Student: What is the target?

Tutor: Acyl carrier protein from Methylomagnum ishizawai, or possibly one domain of it.

Student: The target sequence is: MPQASQVHQWMISYLGELLDLPEADIDPEAHLANYGLDSTDVMVIAGALEEQFSLEVDPIFFLRNATVKDIVDDLKNSGIVG

The starting antibody Fv is: VH: QVQLQESGAELVRPGASVKLSCKASGYTSTKHVVNWVKQRPGQGLEWIGNIFVYNGFTNYNQKFKDKATLTVDKSSNTAYIQLSSPTSEDSAVYYCTRRLVRSEYWGQGTTLTVSA VL: DIQLTQSPALMSASPGEKVTMTCSASSSVNEFYWYQQKPRSSPKPWIYLISNLASGVPARFSGSGSGTSYSLTISSMEAEDAATYYCQQNENLLWTFGGGTKLELK

Computed backbone of the complex, before any changes:
Amino acid sequence: MPQASQVHQWMISYLGELLDLPEADIDPEAHLANYGLDSTDVMVIAGALEEQFSLEVDPIFFLRNATVKDIVDDLKNSGIVG
Amino acid sequence: QVQLQESGAELVRPGASVKLSCKASGYTSTKHVVNWVKQRPGQGLEWIGNIFVYNGFTNYNQKFKDKATLTVDKSSNTAYIQLSSPTSEDSAVYYCTRRLVRSEYWGQGTTLTVSA
Amino acid sequence: DIQLTQSPALMSASPGEKVTMTCSASSSVNEFYWYQQKPRSSPKPWIYLISNLASGVPARFSGSGSGTSYSLTISSMEAEDAATYYCQQNENLLWTFGGGTKLELK
């Protein structure tokens, strides 16, 4: 079971590469739309996360949350990550 | 470079089921979403629905829920739309599109003609 | 269901004129797009997420808006800009297109 801190850091690194931004410019509490990402992009990111950590999660976890922090917290509170 | 190749033009009789395809080539992740769009001659764009390649999750425009069935074959990177019981109202160009982050790709369109 | 209403349905502009077309949504949306389509061609992505120009789109184009009211502006009309423009929204992975604005060269 992946740890929440591992998933959080992976998402920051993934977004940095995806957006061509330094990791320091990725605010885990900012709305993902602020980076020019839409709901479809979030679902693509979710798929990459699932592949990276060998997880299967209901898409609602990614659709109901607006930030990296909220997604990771939701996964942790649901027992999907540690 | 991502390219979407749609199947060739189709002429079908009313009621004969038809299945159109959209094959992606070039760099493609397995986590794409394929959207299907209908355009009748001289008319606007209508969204039919989408399908997530990863898990087959679908969303449909309510208008098309009983008309269209979206599927995907991950091994061939091909998305499909099946149209049930076609009528003349289904004569149109059908586009597939894939959006990858900030880039969006459209197929060339498939013309479907449902004969009278 | 979110409906998009484009205005005007048809317009003309001379070279050099400023062009503005609008799209209104039946309820508030945040994920908003514009497409250009010329005859016998697939729609081309033109503006994504309200105001970002797609690759290859000339700088004379801009998009703006929020909530239920959105617009596409051409600062100075060029002959190649004659086309039909569609607005589109993407809330909750569900797309809606507007009816289109056909822009003709006067």

Where is the site?

Tutor: It centres on acidic Asp38 and Asp41, with Ser39 and Thr40 between them and hydrophobic Leu18, Met43 and Val44 nearby. Antibody residues are marked heavy or light and numbered sequentially along each chain; the others are the target's. Every structure and outcome here comes from a prediction, not an experiment.

Student: The first trial is heavy p.Phe52Asn/p.Arg99His with light p.Asn92Phe. Heavy Phe52 rests on Met43, heavy Arg99 salt-bridges Asp38, and light Asn92 grazes Ser39. How would you characterise the outcome?

Tutor: Predicted binding is greatly impaired, and no reliable pose emerges. Losing the positive charge beside Asp38 may contribute, but the substitutions aren't separated.

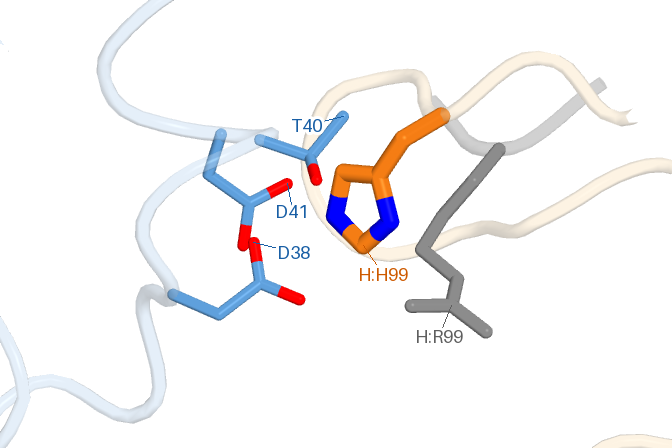
Heavy p.Arg99His near Asp38, Thr40 and Asp41, with the old side chain gray, the new orange and target residues blue. Throughout, dashed lines are the polar contacts of just the one model drawn; the text follows the consensus of the predictions, so the two can differ.

Student: Any benefit from heavy p.Phe52Leu/p.Arg102Gly? Heavy Phe52 lies against Met43, and heavy Arg102 brushes Leu19 and Tyr35.

Tutor: No predicted benefit, no harm. Heavy Leu52 only skims Met43, and heavy Gly102 skims Gly36. Heavy Leu100 gains contact with Leu18, perhaps compensating. The starting design remains the baseline, our best so far.

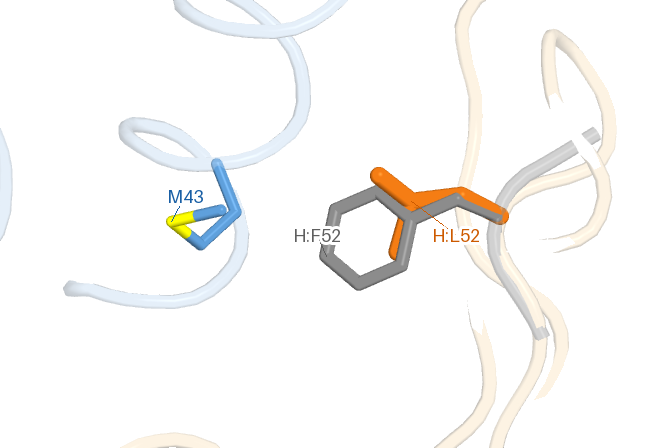
Heavy p.Phe52Leu beside Met43, with the old binder laid onto the new pose.

Student: Is light p.Asn92Ser/p.Leu93Phe favourable or unfavourable? Light Asn92 grazes Ser39, while light Leu93 meets Ser39, Met43 and Leu63.

Tutor: Neither; it looks neutral in the model. Light Ser92 has no lasting contact. Light Phe93 keeps leucine's partners and adds Thr40, so a ring apparently fits, though heavy Tyr54 leaves Glu50.

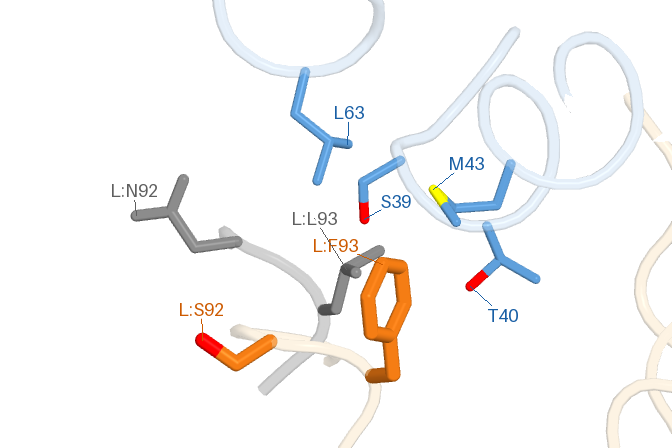
Light p.Asn92Ser/p.Leu93Phe with Ser39, Thr40, Met43 and Leu63.

Student: Heavy p.Phe52Arg/p.Val101Glu with light p.Leu49Trp: good idea or bad? Heavy Phe52 covers Met43, heavy Val101 touches Leu18 and backbone-bonds to Asp41, and light Leu49 meets Gly36 and Asp38.

Tutor: Bad idea; predicted binding drops sharply, leaving no trustworthy pose. Charges at hydrophobic contacts, glutamate near Asp41 and tryptophan's bulk are all plausible causes.

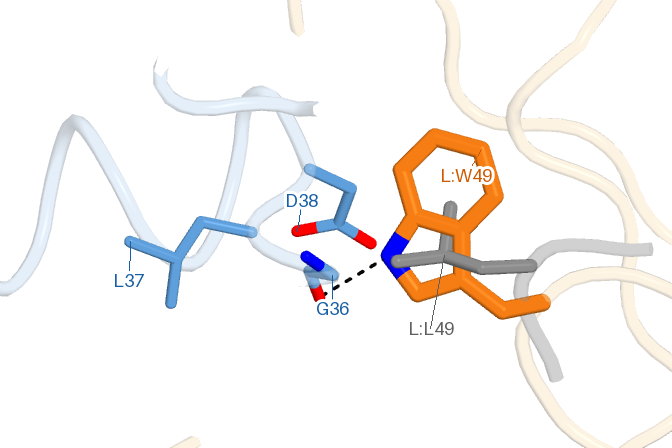
Light p.Leu49Trp near Gly36, Leu37 and Asp38.

Student: Characterise heavy p.Thr30Ala with light p.Tyr33Phe. Heavy Thr30 just reaches Glu51, and light Tyr33 hydrogen-bonds to Asp38.

Tutor: Predicted binding is essentially unchanged. Heavy Ala30 loses contact, and light Phe33 leans on Asp38 without a hydrogen bond, suggesting the hydroxyl is dispensable here.

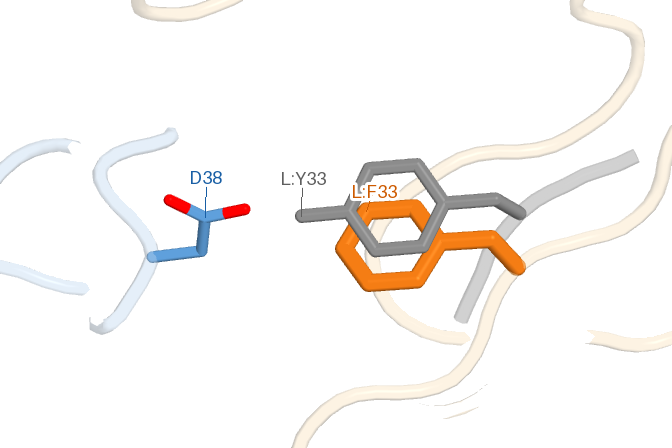
Light p.Tyr33Phe beside Asp38.

Student: Any benefit from light p.Asn92Gly/p.Trp95Ala? Light Asn92 brushes Ser39, and light Trp95 has no consistent contact.

Tutor: Neither benefit nor harm is predicted. Neither new residue engages the target. Heavy Arg99 gains a salt bridge to Asp41 while heavy Val101 loses its backbone bond there, possibly an even trade.

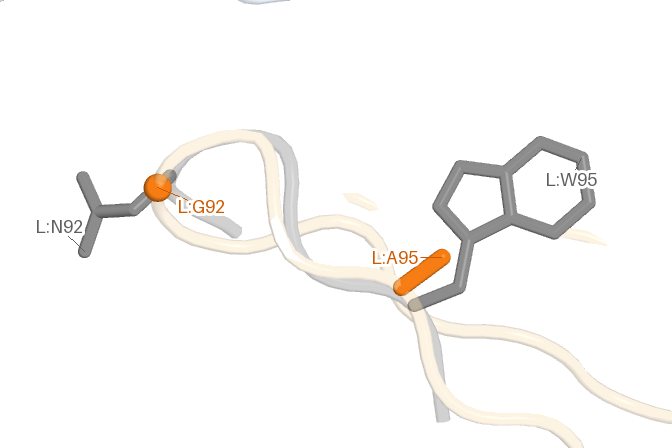
Light p.Asn92Gly/p.Trp95Ala, with no target residue close enough to draw.

Student: Is heavy p.Val53Ile/p.Phe57Trp favourable? Neither original residue holds a steady contact.

Tutor: It looks neutral in the prediction. Heavy Ile53 stays uninvolved, and heavy Trp57 reaches Pro59, apparently too peripheral to matter. The baseline is still the starting design.

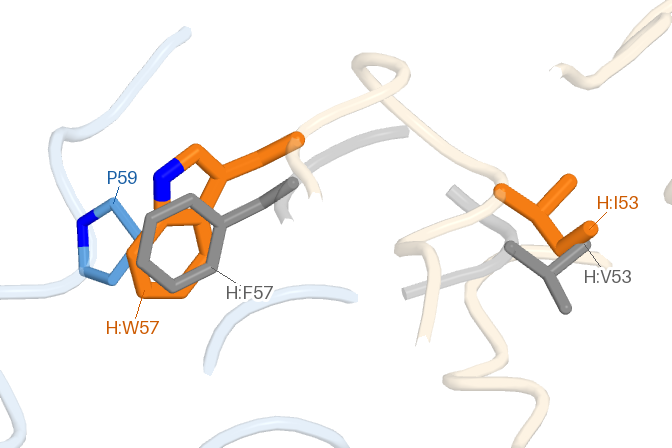
Heavy p.Val53Ile/p.Phe57Trp with Pro59.

Student: Heavy p.Lys31His/p.His32Tyr with light p.Tyr33His: good idea or bad? Heavy Lys31 rests on Gly47, heavy His32 has no stable partner, and light Tyr33 bonds to Asp38.

Tutor: Good idea; predicted affinity rises, and all three enter the baseline. Heavy His31 lies along Gly47, Ala48 and Glu51, hydrogen-bonding to Glu51. Heavy Tyr32 grazes Val44, and light His33 keeps the Asp38 bond. Heavy Arg99 also bridges to Asp41. A polar ring may suit that helix face, though the credit is shared.

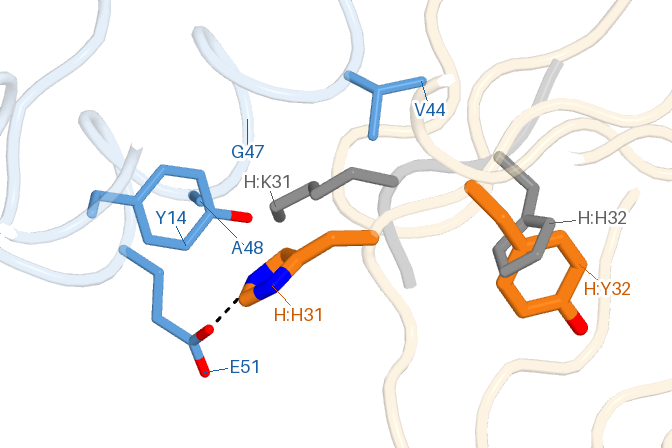
Heavy p.Lys31His/p.His32Tyr with Tyr14, Val44, Gly47, Ala48 and Glu51.

Student: Characterise heavy p.Arg99Lys/p.Val101Tyr. Heavy Arg99 bridges both aspartates and touches Thr40; heavy Val101 meets Leu18, Asp41, Val44 and Ile45.

Tutor: Predicted binding improves, and both carry forward. Heavy Lys99 retains both salt bridges. Heavy Tyr101 spreads across Leu18, Leu19, Gly36 and Leu37, bonds to Tyr35's backbone, and reaches Asp41 through its own backbone. Heavy Leu100 settles onto Leu18 and Val44. Broader packing with the charge preserved may explain the gain.

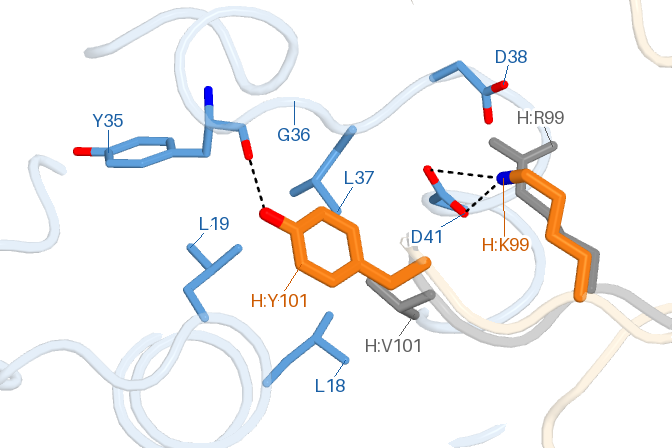
Heavy p.Arg99Lys/p.Val101Tyr with Leu18, Leu19, Tyr35, Gly36, Leu37, Asp38 and Asp41.

Student: Any benefit from heavy p.Tyr54Ala/p.Lys99Ile with light p.Asn90Gly? Heavy Tyr54 covers Gly47 and Glu51, heavy Lys99 bridges the aspartates, and light Asn90 bonds to Asp38 and Thr40.

Tutor: None; it's a large predicted liability. Heavy Ala54 barely reaches Gly47, heavy Ile99 meets only Thr40, and light Gly90 skims Ser39. Light His33 also loses its Asp38 bond. Stripping the aspartates of partners probably hurts, alongside the lost ring.

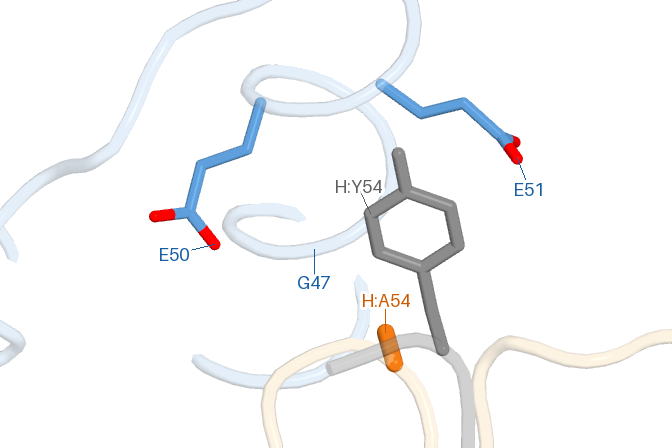
Heavy p.Tyr54Ala with Gly47, Glu50 and Glu51.

Student: Is heavy p.Phe57Asn/p.Leu100Ile favourable? Heavy Phe57 now touches Met43 and Pro59, and heavy Leu100 touches Leu18 and Val44.

Tutor: Unfavourable, by prediction, so the baseline stays. Both replacements lose steady contact. Asparagine is smaller and polar, and isoleucine branches nearer the backbone, so each may fit its hydrophobic patch poorly.

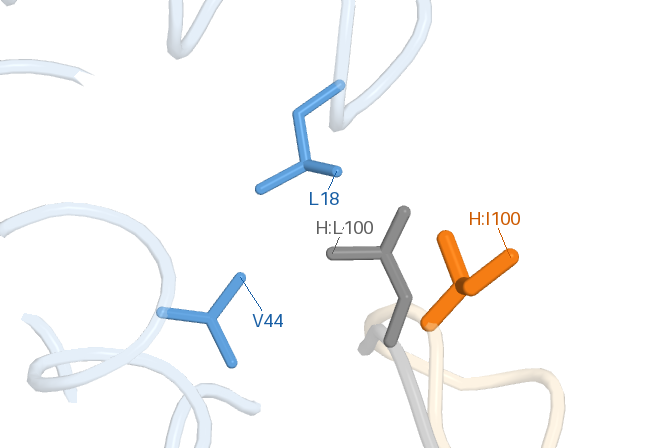
Heavy p.Leu100Ile with Leu18 and Val44.

Student: Heavy p.His31Phe/p.Tyr101Val: good idea or bad? Heavy His31 bonds to Glu51 and Ala48's backbone; heavy Tyr101 spans Leu18, Leu19 and Tyr35 through Leu37.

Tutor: Bad idea; modelled binding drops, and neither is kept. Heavy Phe31 preserves the packing but cannot make those bonds. Heavy Val101 meets Leu18, Val44 and Ile45, without the backbone bond to Asp41. The missing hydrogen bonds could account for it.

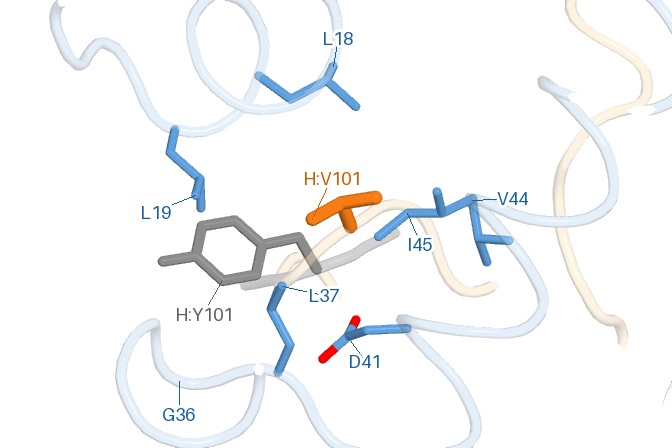
Heavy p.Tyr101Val with Leu18, Leu19, Gly36, Leu37, Asp41, Val44 and Ile45.

Student: Characterise heavy p.Arg102Asp with light p.Glu31Asp. Heavy Arg102 has no regular partner; light Glu31 bonds to Ser39 and presses against it and like-charged Asp38.

Tutor: Predicted binding is impaired, so the baseline holds. Heavy Asp102 remains out of contact. The shorter light Asp31 keeps the bonds but loses the packing. Added negative charge facing an acidic target may also cost something.

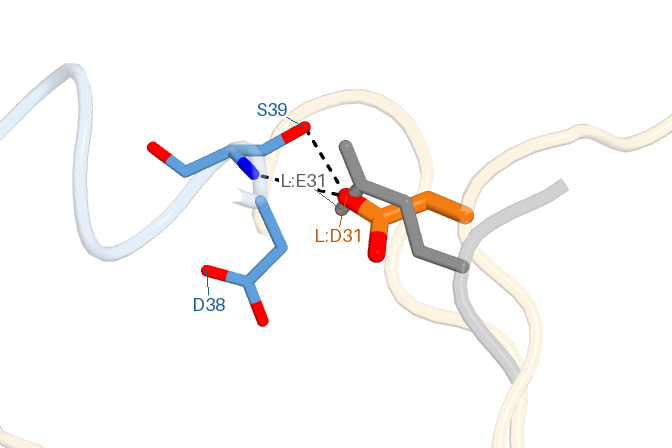
Light p.Glu31Asp with Asp38 and Ser39.

Student: Any benefit from heavy p.Tyr101Val with light p.Trp95Ala? Heavy Tyr101 covers the patch around Leu18 and Leu37, and light Trp95 grazes Thr40.

Tutor: Yes, a predicted benefit, and both join the baseline. Heavy Val101 touches Leu18, Leu37 and Asp41, this time keeping the backbone bond. Light Ala95 has no steady contact. The contacts don't explain the gain, and both substitutions appeared in earlier unsuccessful combinations, so context seems to matter.

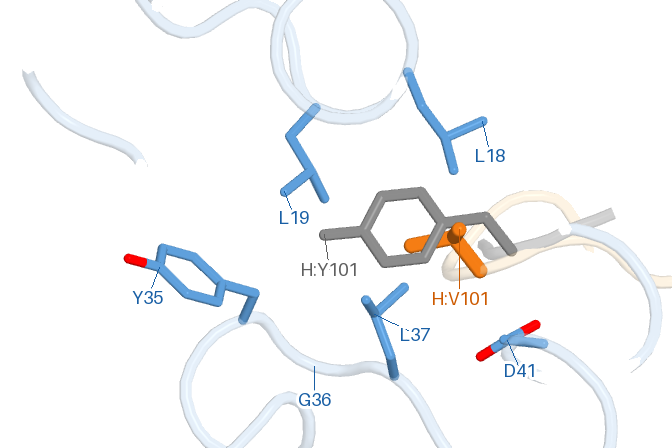
Heavy p.Tyr101Val with Leu18, Leu19, Tyr35, Gly36, Leu37 and Asp41.

Student: Is heavy p.Tyr32Gly/p.Arg102Tyr with light p.Leu93Val favourable? Heavy Tyr32 brushes Val44, heavy Arg102 brushes Leu19 and Tyr35, and light Leu93 meets Ser39, Thr40, Met43 and Leu63.

Tutor: The model finds it unfavourable. Heavy Gly32 still grazes Val44, and heavy Tyr102 picks up the contacts heavy Tyr101 once made. But light Val93 loses Thr40 and Met43, heavy Phe52 loses Thr40 and Val44, and heavy Leu100 loses Leu18. Those losses may outweigh the new ring.

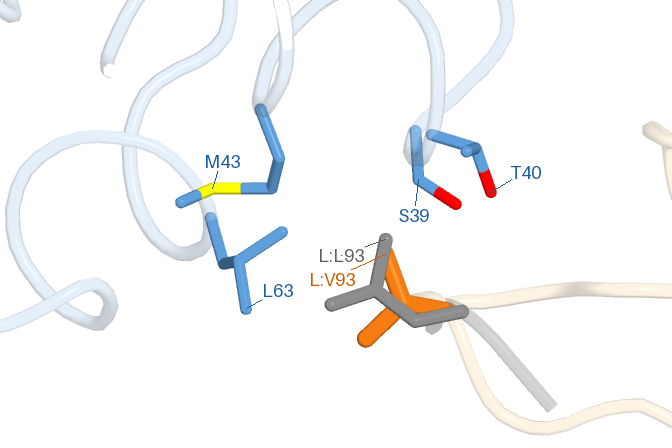
Light p.Leu93Val with Ser39, Thr40, Met43 and Leu63.

Student: Which design is best overall?

Tutor: The one carrying heavy p.Lys31His/p.His32Tyr/p.Arg99Lys and light p.Tyr33His/p.Trp95Ala, with heavy Val101 restored. It is predicted to bind far better than the start, with a confidently modelled interface.

Its sequence is: VH: QVQLQESGAELVRPGASVKLSCKASGYTSTHYVVNWVKQRPGQGLEWIGNIFVYNGFTNYNQKFKDKATLTVDKSSNTAYIQLSSPTSEDSAVYYCTRKLVRSEYWGQGTTLTVSA VL: DIQLTQSPALMSASPGEKVTMTCSASSSVNEFHWYQQKPRSSPKPWIYLISNLASGVPARFSGSGSGTSYSLTISSMEAEDAATYYCQQNENLLATFGGGTKLELK

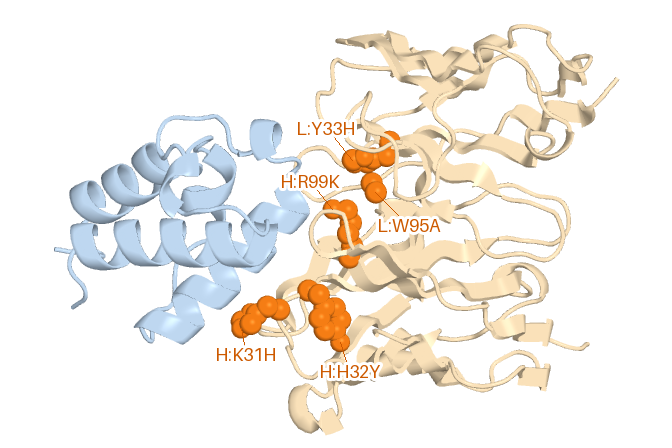
The whole final complex, target pale blue and binder pale orange, with side chains that differ from the start as orange spheres.

Student: What does this target want from a binder?

Tutor: The predictions favour a positive side chain at heavy 99 for Asp38 and Asp41, supported by light Asn90 bonding to Asp38 and light Glu31 to Ser39. Around that polar centre they favour hydrophobic packing: heavy Leu100 and Val101 at Leu18, and heavy Phe52, heavy Phe57 and light Leu93 at Met43. Near Glu51, they favour heavy Tyr54 and a hydrogen-bonding ring such as heavy His31.

Since every trial combines substitutions, the warnings are inferences: avoid removing the charge at heavy 99, adding acids at heavy 101 or 102, putting polar residues against Met43, or swapping heavy Leu100 or light Leu93 for side chains that branch nearer the backbone.